# Shaping a minibinder against a glycosyltransferase-like protein

The starting design is a helical minibinder of 72 residues. It lays its first and third helices across a largely hydrophobic, mostly helical patch on its target, a glycosyltransferase 2-like domain-containing protein. Nothing here is measured: every structure and outcome is a computed prediction.

Target sequence: MPITVSVVVAVHNEEGSCVQVARELEAVFNDGLGQDAYELIFVDDMSSDNTLSILTDLRTSLPNLRVLHHEKNVGKSGGVRTGVMAAKGHIIAMLDGDGQNPAADVLNVAKRLLEAGPDIGLVAGERRRRQDTSSKKWASRWANGIRKKMLNDGSDDTGCGIKAIRREVFLRLPYFDNMHRYIPALVNREGYGSLFEPVDDRPRTTGQSKYTNIGRLWVALSDLPGVMWLNRRYRHPGNTTEV

Starting design: SEEEEFEEEQERLLQALTQAFLYIKKGDYEKARELGEYILRRARAYADRNEDFIYFIKYAYMVFFAVEEEQQ

In silico complex, binder last:
Amino acid sequence: MPITVSVVVAVHNEEGSCVQVARELEAVFNDGLGQDAYELIFVDDMSSDNTLSILTDLRTSLPNLRVLHHEKNVGKSGGVRTGVMAAKGHIIAMLDGDGQNPAADVLNVAKRLLEAGPDIGLVAGERRRRQDTSSKKWASRWANGIRKKMLNDGSDDTGCGIKAIRREVFLRLPYFDNMHRYIPALVNREGYGSLFEPVDDRPRTTGQSKYTNIGRLWVALSDLPGVMWLNRRYRHPGNTTEV
Amino acid sequence: SEEEEFEEEQERLLQALTQAFLYIKKGDYEKARELGEYILRRARAYADRNEDFIYFIKYAYMVFFAVEEEQQ
């Protein structure tokens, strides 16, 4: 039976969470899709801790688990891309490897994309907004507001790691460092629609980061003029017929 | 207080940055540049007192770059 969904998890130094993440995904996807319908692809992005050895050992008890290893660290967008290139499924589901993304939400966005028509290329999670007063969240709201206005991408939360995307759509997107922050805009650029699902975000096991500052806003916005440039340079040919 | 002064100025510069990008989207590149120059001037005035304003210098140049690319 052909694999339908490939779940891609890029990890770097996640020895404390990678087993939990993999086993939760297995349980949820076995129950929700069946054992023959999915695969789990963990991409080890040159971890310096025991992440790779833990994942390698885990393969003996998780038949759907594949483990890929990078010889050089390339970051989250590169790790996701490696997993998508290796994927056998036509639907790619993504999440962060730190244990904060509930596997049930990942399954839900994947299933919603499976049910959507071919014009929908992406189902992206949007974390439920609660009343939090962190300075880091304030800067993120500014970044999201500017990006949404400038790119008209429909997203309220591009920082959410939970997404499902058609493999063929992902492979059309321009690859650049940190492009994962712009996936809804890039999907829209390719002429596909997006849907957005409310998702949960589990708290970190350590305290909140108090390092919210204007510098972190720079990380969120520094590529915005480049993506605006990419959007302006796109010329859609309409329907193509071979004559 | 000085902390309140910094927060108020940062908020003003974020609003100016937002408006500059809205002008870019509308094609009003002269007004976008004027806001970029305003942001740069204010950021330089504060940078010795609070290093976060160095990032507003970078944001001003981001505006200038975006204007230049959109005019091509």

The binder's helix 1 rests against the target's Trp138, Trp142 and Met150. Helix 3 runs from the target's Ile214 past Trp218 and Pro225 to Arg232. All mutations are in the binder, and each mutant is made from and compared with the working design, meaning the best so far.

## 1. Phe21→Val

Phe21, on helix 1, lies against the target's Met150 and Met228. Is Phe21→Val harmful or helpful?

Harmful, by prediction, so Phe21 stays. The mutant has no reliable placement on the target. Valine is short and branches near the backbone, so it may fail to reach the methionines.

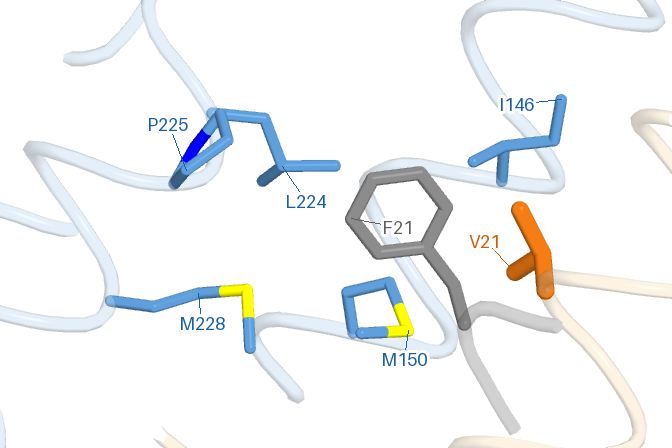
Phe21→Val near the target's Met150 and Met228, with the old side chain gray, the new one orange and target residues blue. These views use one predicted model apiece and draw its polar contacts as dashes; a bond that most other predictions lack is treated as absent in the text.

## 2. Thr18→Trp, Lys25→Gln and Tyr55→His

On helix 1, Thr18 touches the target's Trp142, while Lys25 meets Met150 and hydrogen-bonds to the backbone of Lys149. On helix 3, Tyr55 covers the target's Ile214, Gly215 and Trp218. Where does this mutant land relative to the working design?

Below it in predicted binding, and it is dropped. Its pose is uncertain. Tryptophan might crowd the interface, or the two shorter side chains might give up useful contacts.

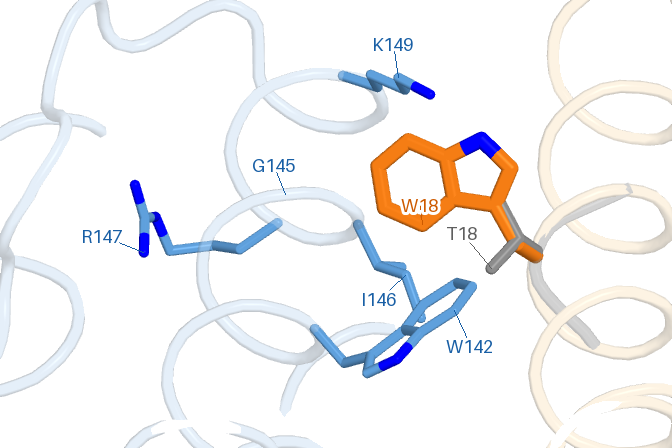
Thr18→Trp near the target's Trp142 and Ile146, with the mutant laid onto the earlier design's pose.

## 3. Met62→Tyr

Met62, on helix 3, sits against the target's Pro225. Would you keep Met62→Tyr or drop it?

Drop it; predicted binding suffers. No convincing complex emerges. A rigid ring with a polar tip may fit poorly where flexible methionine can follow the surface.

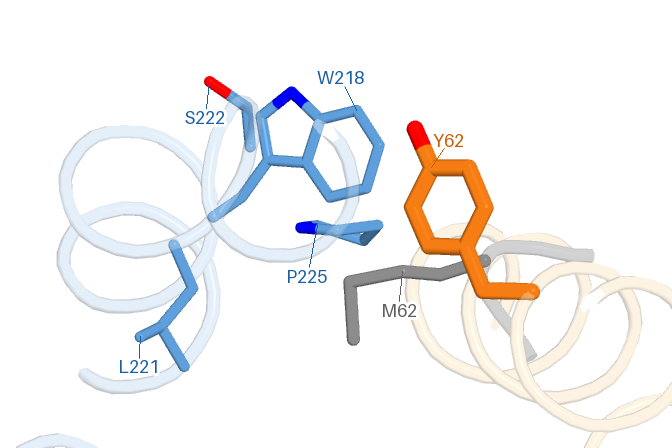
Met62→Tyr beside the target's Trp218, Ser222 and Pro225.

## 4. Leu14→Ser, Lys58→Val and Glu69→Ile

Leu14, on helix 1, nestles against the target's Trp138 and Trp142. On helix 3, Lys58 lies along the target's Trp218, and Glu69 makes a backbone hydrogen bond to Arg232. Before this mutant goes on an order sheet, is it expected to hurt binding?

Yes, so it is left behind. The binder no longer has a dependable pose. Putting small, polar serine beside two tryptophans is a plausible cause, though valine and isoleucine could also unsettle helix 3.

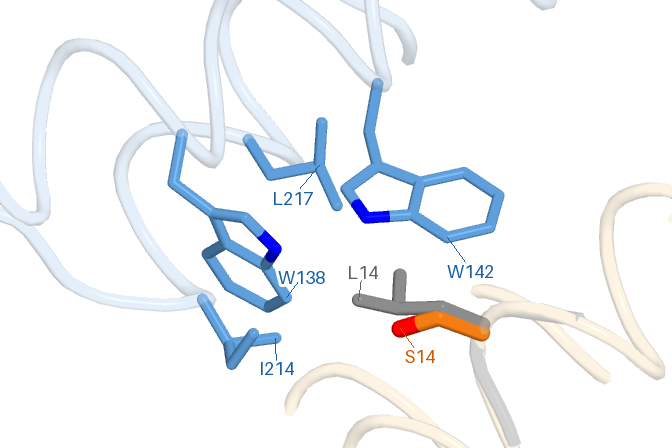
Leu14→Ser near the target's Trp138 and Trp142, with the mutant overlaid on the earlier design's pose.

## 5. Phe56→Tyr and Phe65→Trp

These helix 3 phenylalanines touch the target's Ile214 and Pro225, respectively. Does enlarging both rings raise predicted binding?

It doesn't; it lowers it, and neither mutation is kept. How the mutant would sit is unclear. Each replacement adds bulk and a polar group, which may suit these nonpolar contacts less well.

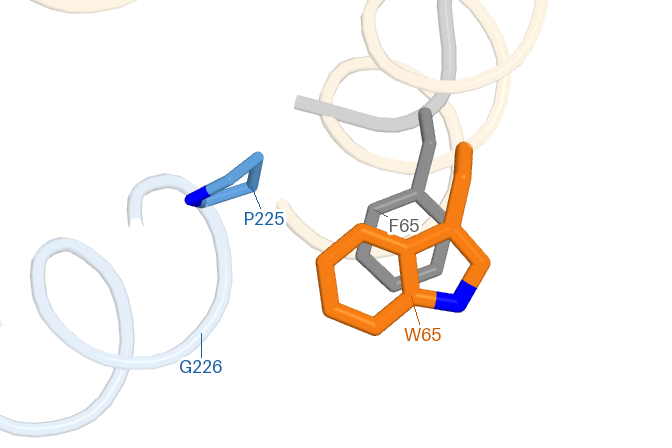
Phe65→Trp beside the target's Pro225 and Gly226.

## 6. Thr18→Phe, Phe21→Ile and Phe56→Lys

Thr18 contacts the target's Trp142, Phe21 its Met150 and Met228, and Phe56 its Ile214. Would the binder bind better or worse after these mutations?

Worse, the prediction says, so the working design stands. With no trustworthy pose, the cause is a guess. Lysine brings a charge to a hydrophobic contact, and isoleucine shares the branched shape of the valine in mutant 1.

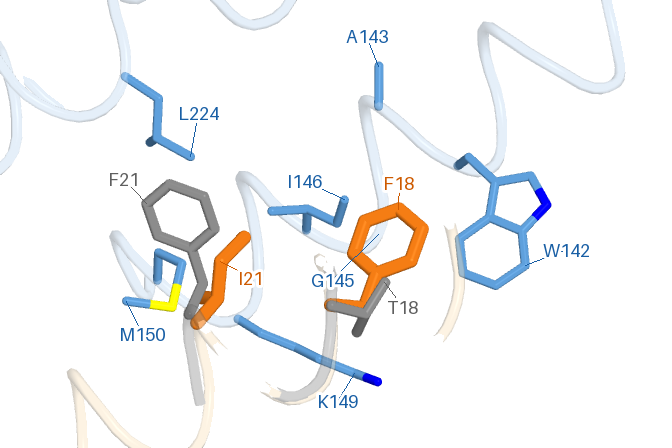
Phe21→Ile and Thr18→Phe near the target's Trp142, Ile146 and Met150, with the mutant laid onto the earlier design's pose.

## 7. Tyr59→Phe

Tyr59, on helix 3, presses against the target's Leu217 and Trp218 and hydrogen-bonds to the backbone of Ile214 and Trp218. Is removing its hydroxyl harmful or helpful?

Helpful, and by a large predicted margin. Phe59 enters the working design. Its ring still meets the target's Leu217 and Trp218 and now reaches Leu221, while the binder's Met62 gains contact with Ser222. Burying a hydroxyl means stripping away its water, and the hydrogen bonds probably do not repay that cost in so greasy a spot.

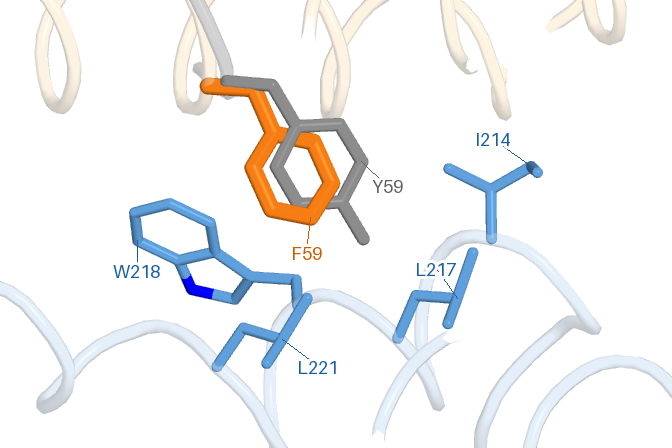
Tyr59→Phe among the target's Ile214, Leu217, Trp218 and Leu221.

## 8. Glu70→Phe

Near the end of helix 3, Glu70 lies against the target's Arg232 and forms a salt bridge with it. Where does Glu70→Phe land relative to the working design?

About on par in predicted binding, so it is not adopted. Phe70 touches the target's Met228, Trp229 and Arg232 and makes a backbone hydrogen bond to that arginine, while Glu69 loses its own. Elsewhere, the binder's Thr18 reaches Ile146, Leu22 reaches Met150 and Tyr29 hydrogen-bonds to Arg232. The gains may simply balance the lost polar interactions.

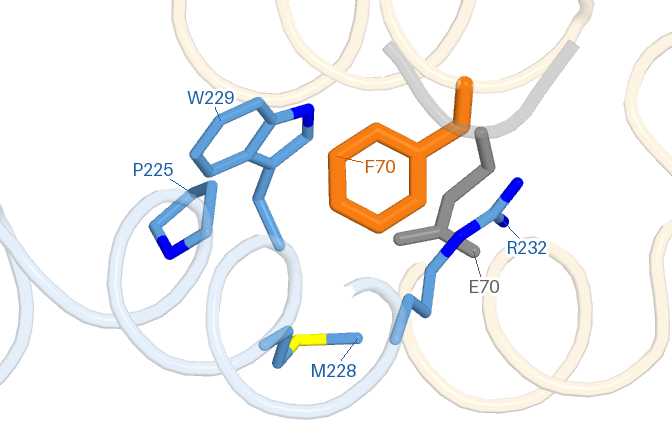
Glu70→Phe beside the target's Met228, Trp229 and Arg232.

## 9. Phe21→Leu and Glu69→Met

Phe21 now contacts the target's Met150, Leu224, Pro225 and Met228. Glu69 hydrogen-bonds to the target's Trp229 and has its backbone bond to Arg232. Would you keep this pair of mutations or drop it?

Keep it; predicted binding improves, and both join the working design. Leu21 touches only Met150, while Met69 lies against Trp229 and retains the backbone bond. Methionine may suit the broad tryptophan ring better than a charge does, and leucine, which favors helices more than valine or isoleucine, may let the binder settle more comfortably. Neither can be credited alone.

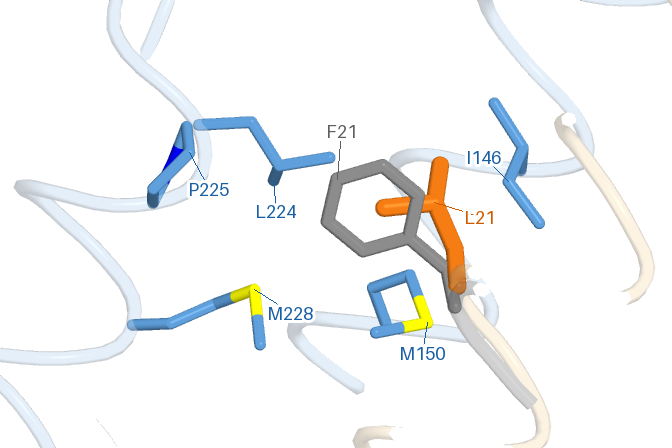
Phe21→Leu near the target's Met150, Leu224 and Met228.

## 10. Glu70→Phe

With Leu21 and Met69 in place, Glu70 still forms its salt bridge to the target's Arg232. Before ordering Glu70→Phe in this setting, should we expect it to hurt binding?

No, it is predicted to help, and it is carried forward. Phe70 again covers the target's Met228, Trp229 and Arg232. The binder's Leu22 gains contact with Met150, Lys25 hydrogen-bonds to that methionine's backbone, and Ile24 makes a backbone hydrogen bond to Arg232. Meanwhile, Leu17 loses its contact with the target's Trp142, Thr18 its hydrogen bond there, and Phe65 its contact with Pro225.

The same mutation is neutral in mutant 8, so context matters. Perhaps the smaller Leu21 leaves the new ring more room around Met228, though Met69 could also contribute.

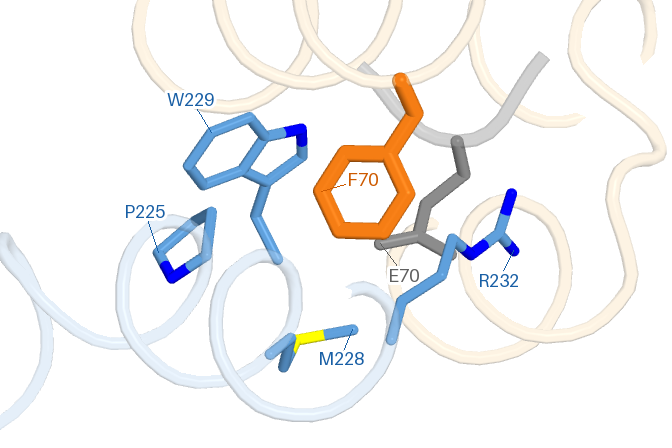
Glu70→Phe with the target's Pro225, Met228, Trp229 and Arg232.

## 11. Gln10→Gly, Asp52→Glu and Phe65→Asn

Gln10, on helix 1, touches the target's Ile214. Asp52, on helix 3, touches both Ile214 and the target's loop residue Thr212, hydrogen-bonding to the latter. Phe65 now has no lasting contact. Does this trio raise predicted binding?

It does, and all three enter the working design. Glu52 rests on Ile214 and hydrogen-bonds to its backbone, and the binder's Glu11 gains contact with Trp142. Neither Gly10 nor Asn65 engages the target consistently. Glutamate's extra reach may help it meet the backbone at the start of a target helix, but the contacts do not reveal which mutation matters.

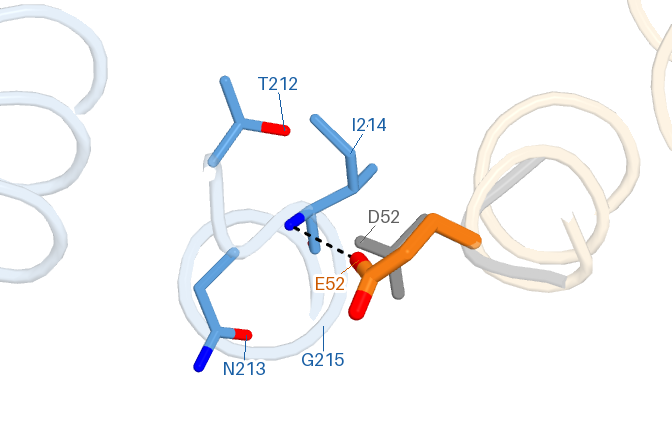
Asp52→Glu beside the target's Thr212, Asn213 and Ile214.

## 12. Glu52→Arg

Glu52 both touches the target's Ile214 and bonds to its backbone. Would the binder bind better or worse with this charge reversed?

Neither; predicted binding is similar, and Glu52 stays. Arg52 loses the hydrogen bond but still leans on Ile214, suggesting that neither the bond nor the negative charge is essential.

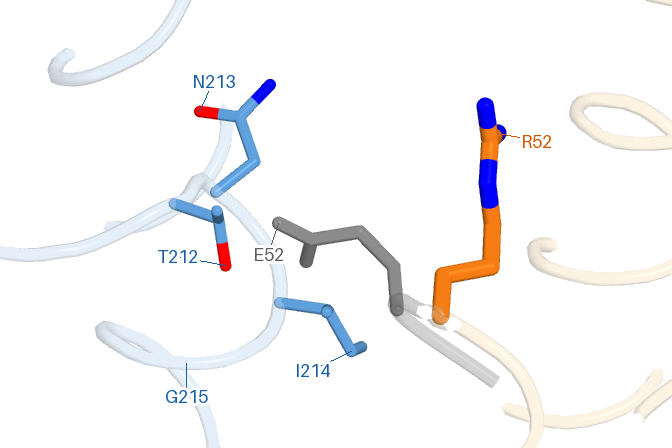
Glu52→Arg near the target's Thr212 and Ile214.

## 13. Glu11→Leu and Lys58→Phe

Glu11, on helix 1, hydrogen-bonds to the target's Trp138 and touches Trp142. Lys58 lies along the target's Trp218. Is making both hydrophobic harmful or helpful?

Harmful, according to the prediction, so both charged residues remain. Leu11 makes no persistent contact, and Phe58 touches only Trp218, as lysine does. Losing Glu11's interactions is a likely cause, although a cost from Phe58 cannot be excluded.

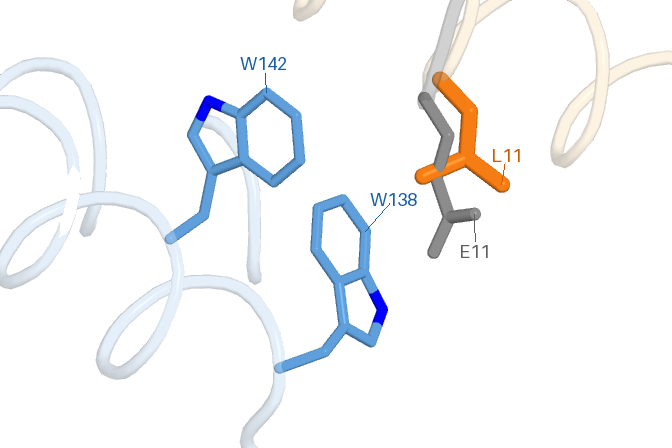
Glu11→Leu beside the target's Trp138 and Trp142.

## 14. Phe59→His

Phe59 sits among the target's Leu217, Trp218 and Leu221. Where does Phe59→His land relative to the working design?

Below it in predicted binding, so Phe59 is retained. His59 keeps Trp218 and Leu221 but loses Leu217. Together with the tyrosine comparison, this suggests that the site prefers a wholly nonpolar ring.

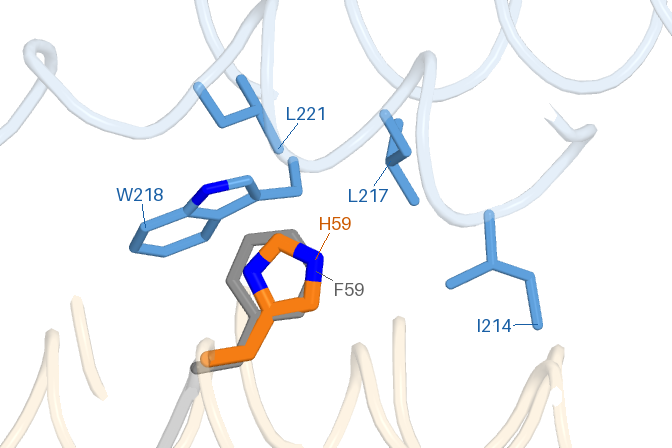
Phe59→His among the target's Leu217, Trp218 and Leu221.

## 15. Leu14→Ala and Leu21→Lys

Leu14 contacts the target's Trp138, Trp142 and Leu217, and Leu21 contacts its Met150. Would you keep this mutant or drop it?

Drop it; predicted binding falls sharply, and no credible pose remains. Alanine probably leaves a gap by the tryptophans while lysine brings charge to a hydrophobic patch, but their shares of the loss are unknown.

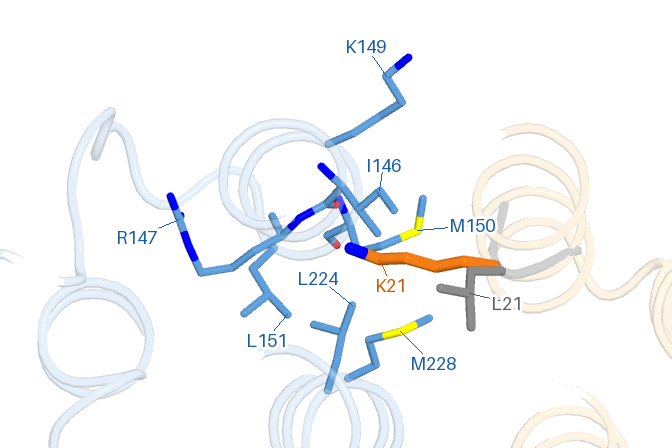
Leu21→Lys near the target's Ile146, Met150 and Met228, with the mutant overlaid on the earlier design's pose.

## What this target wants from a binder

The best design overall is mutant 11, which has a confidently modelled interface and far better predicted binding than the start. It carries Gln10→Gly, Phe21→Leu, Asp52→Glu, Tyr59→Phe, Phe65→Asn, Glu69→Met and Glu70→Phe.

Final design: SEEEEFEEEGERLLQALTQALLYIKKGDYEKARELGEYILRRARAYADRNEEFIYFIKFAYMVFNAVEMFQQ

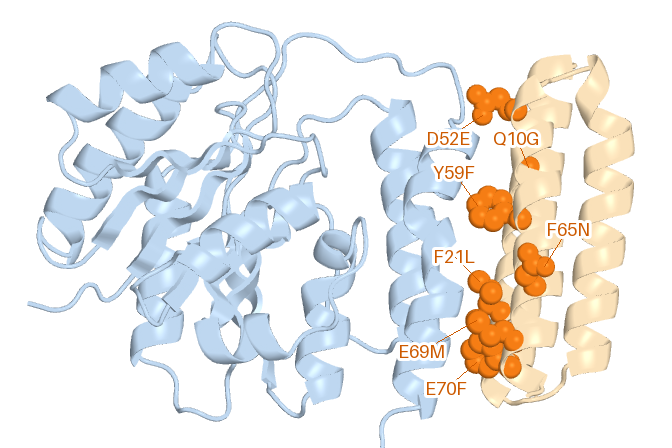
The whole final complex, with the target pale blue, the binder pale orange and side chains that differ from the start as orange spheres.

The predictions favor a hydrophobic stripe along helix 3. The clearest preference is phenylalanine at position 59, against the target's Leu217, Trp218 and Leu221. Tyr55 and Phe56 cover the target's Ile214, and flexible Met62 meets its Pro225. Farther along, Met69 and Phe70 engage the surface around the target's Trp229, with Phe70 paying off only once Leu21 and Met69 are present. On helix 1, the predictions favor leucines at 14 and 21, facing the target's tryptophan pair and Met150, respectively.

Polar residues appear useful where they have partners, as Glu11 does in the target's Trp138 and Lys25 in the backbone of Lys149 and Met150. Position 52 accepts a long side chain of either charge.

The predictions argue against a polar ring at 59, tyrosine at 62 and valine at 21. Less certainly, because these mutations come in groups, they also discourage shrinking Leu14, making Glu11 hydrophobic or placing lysine at 21 or 56.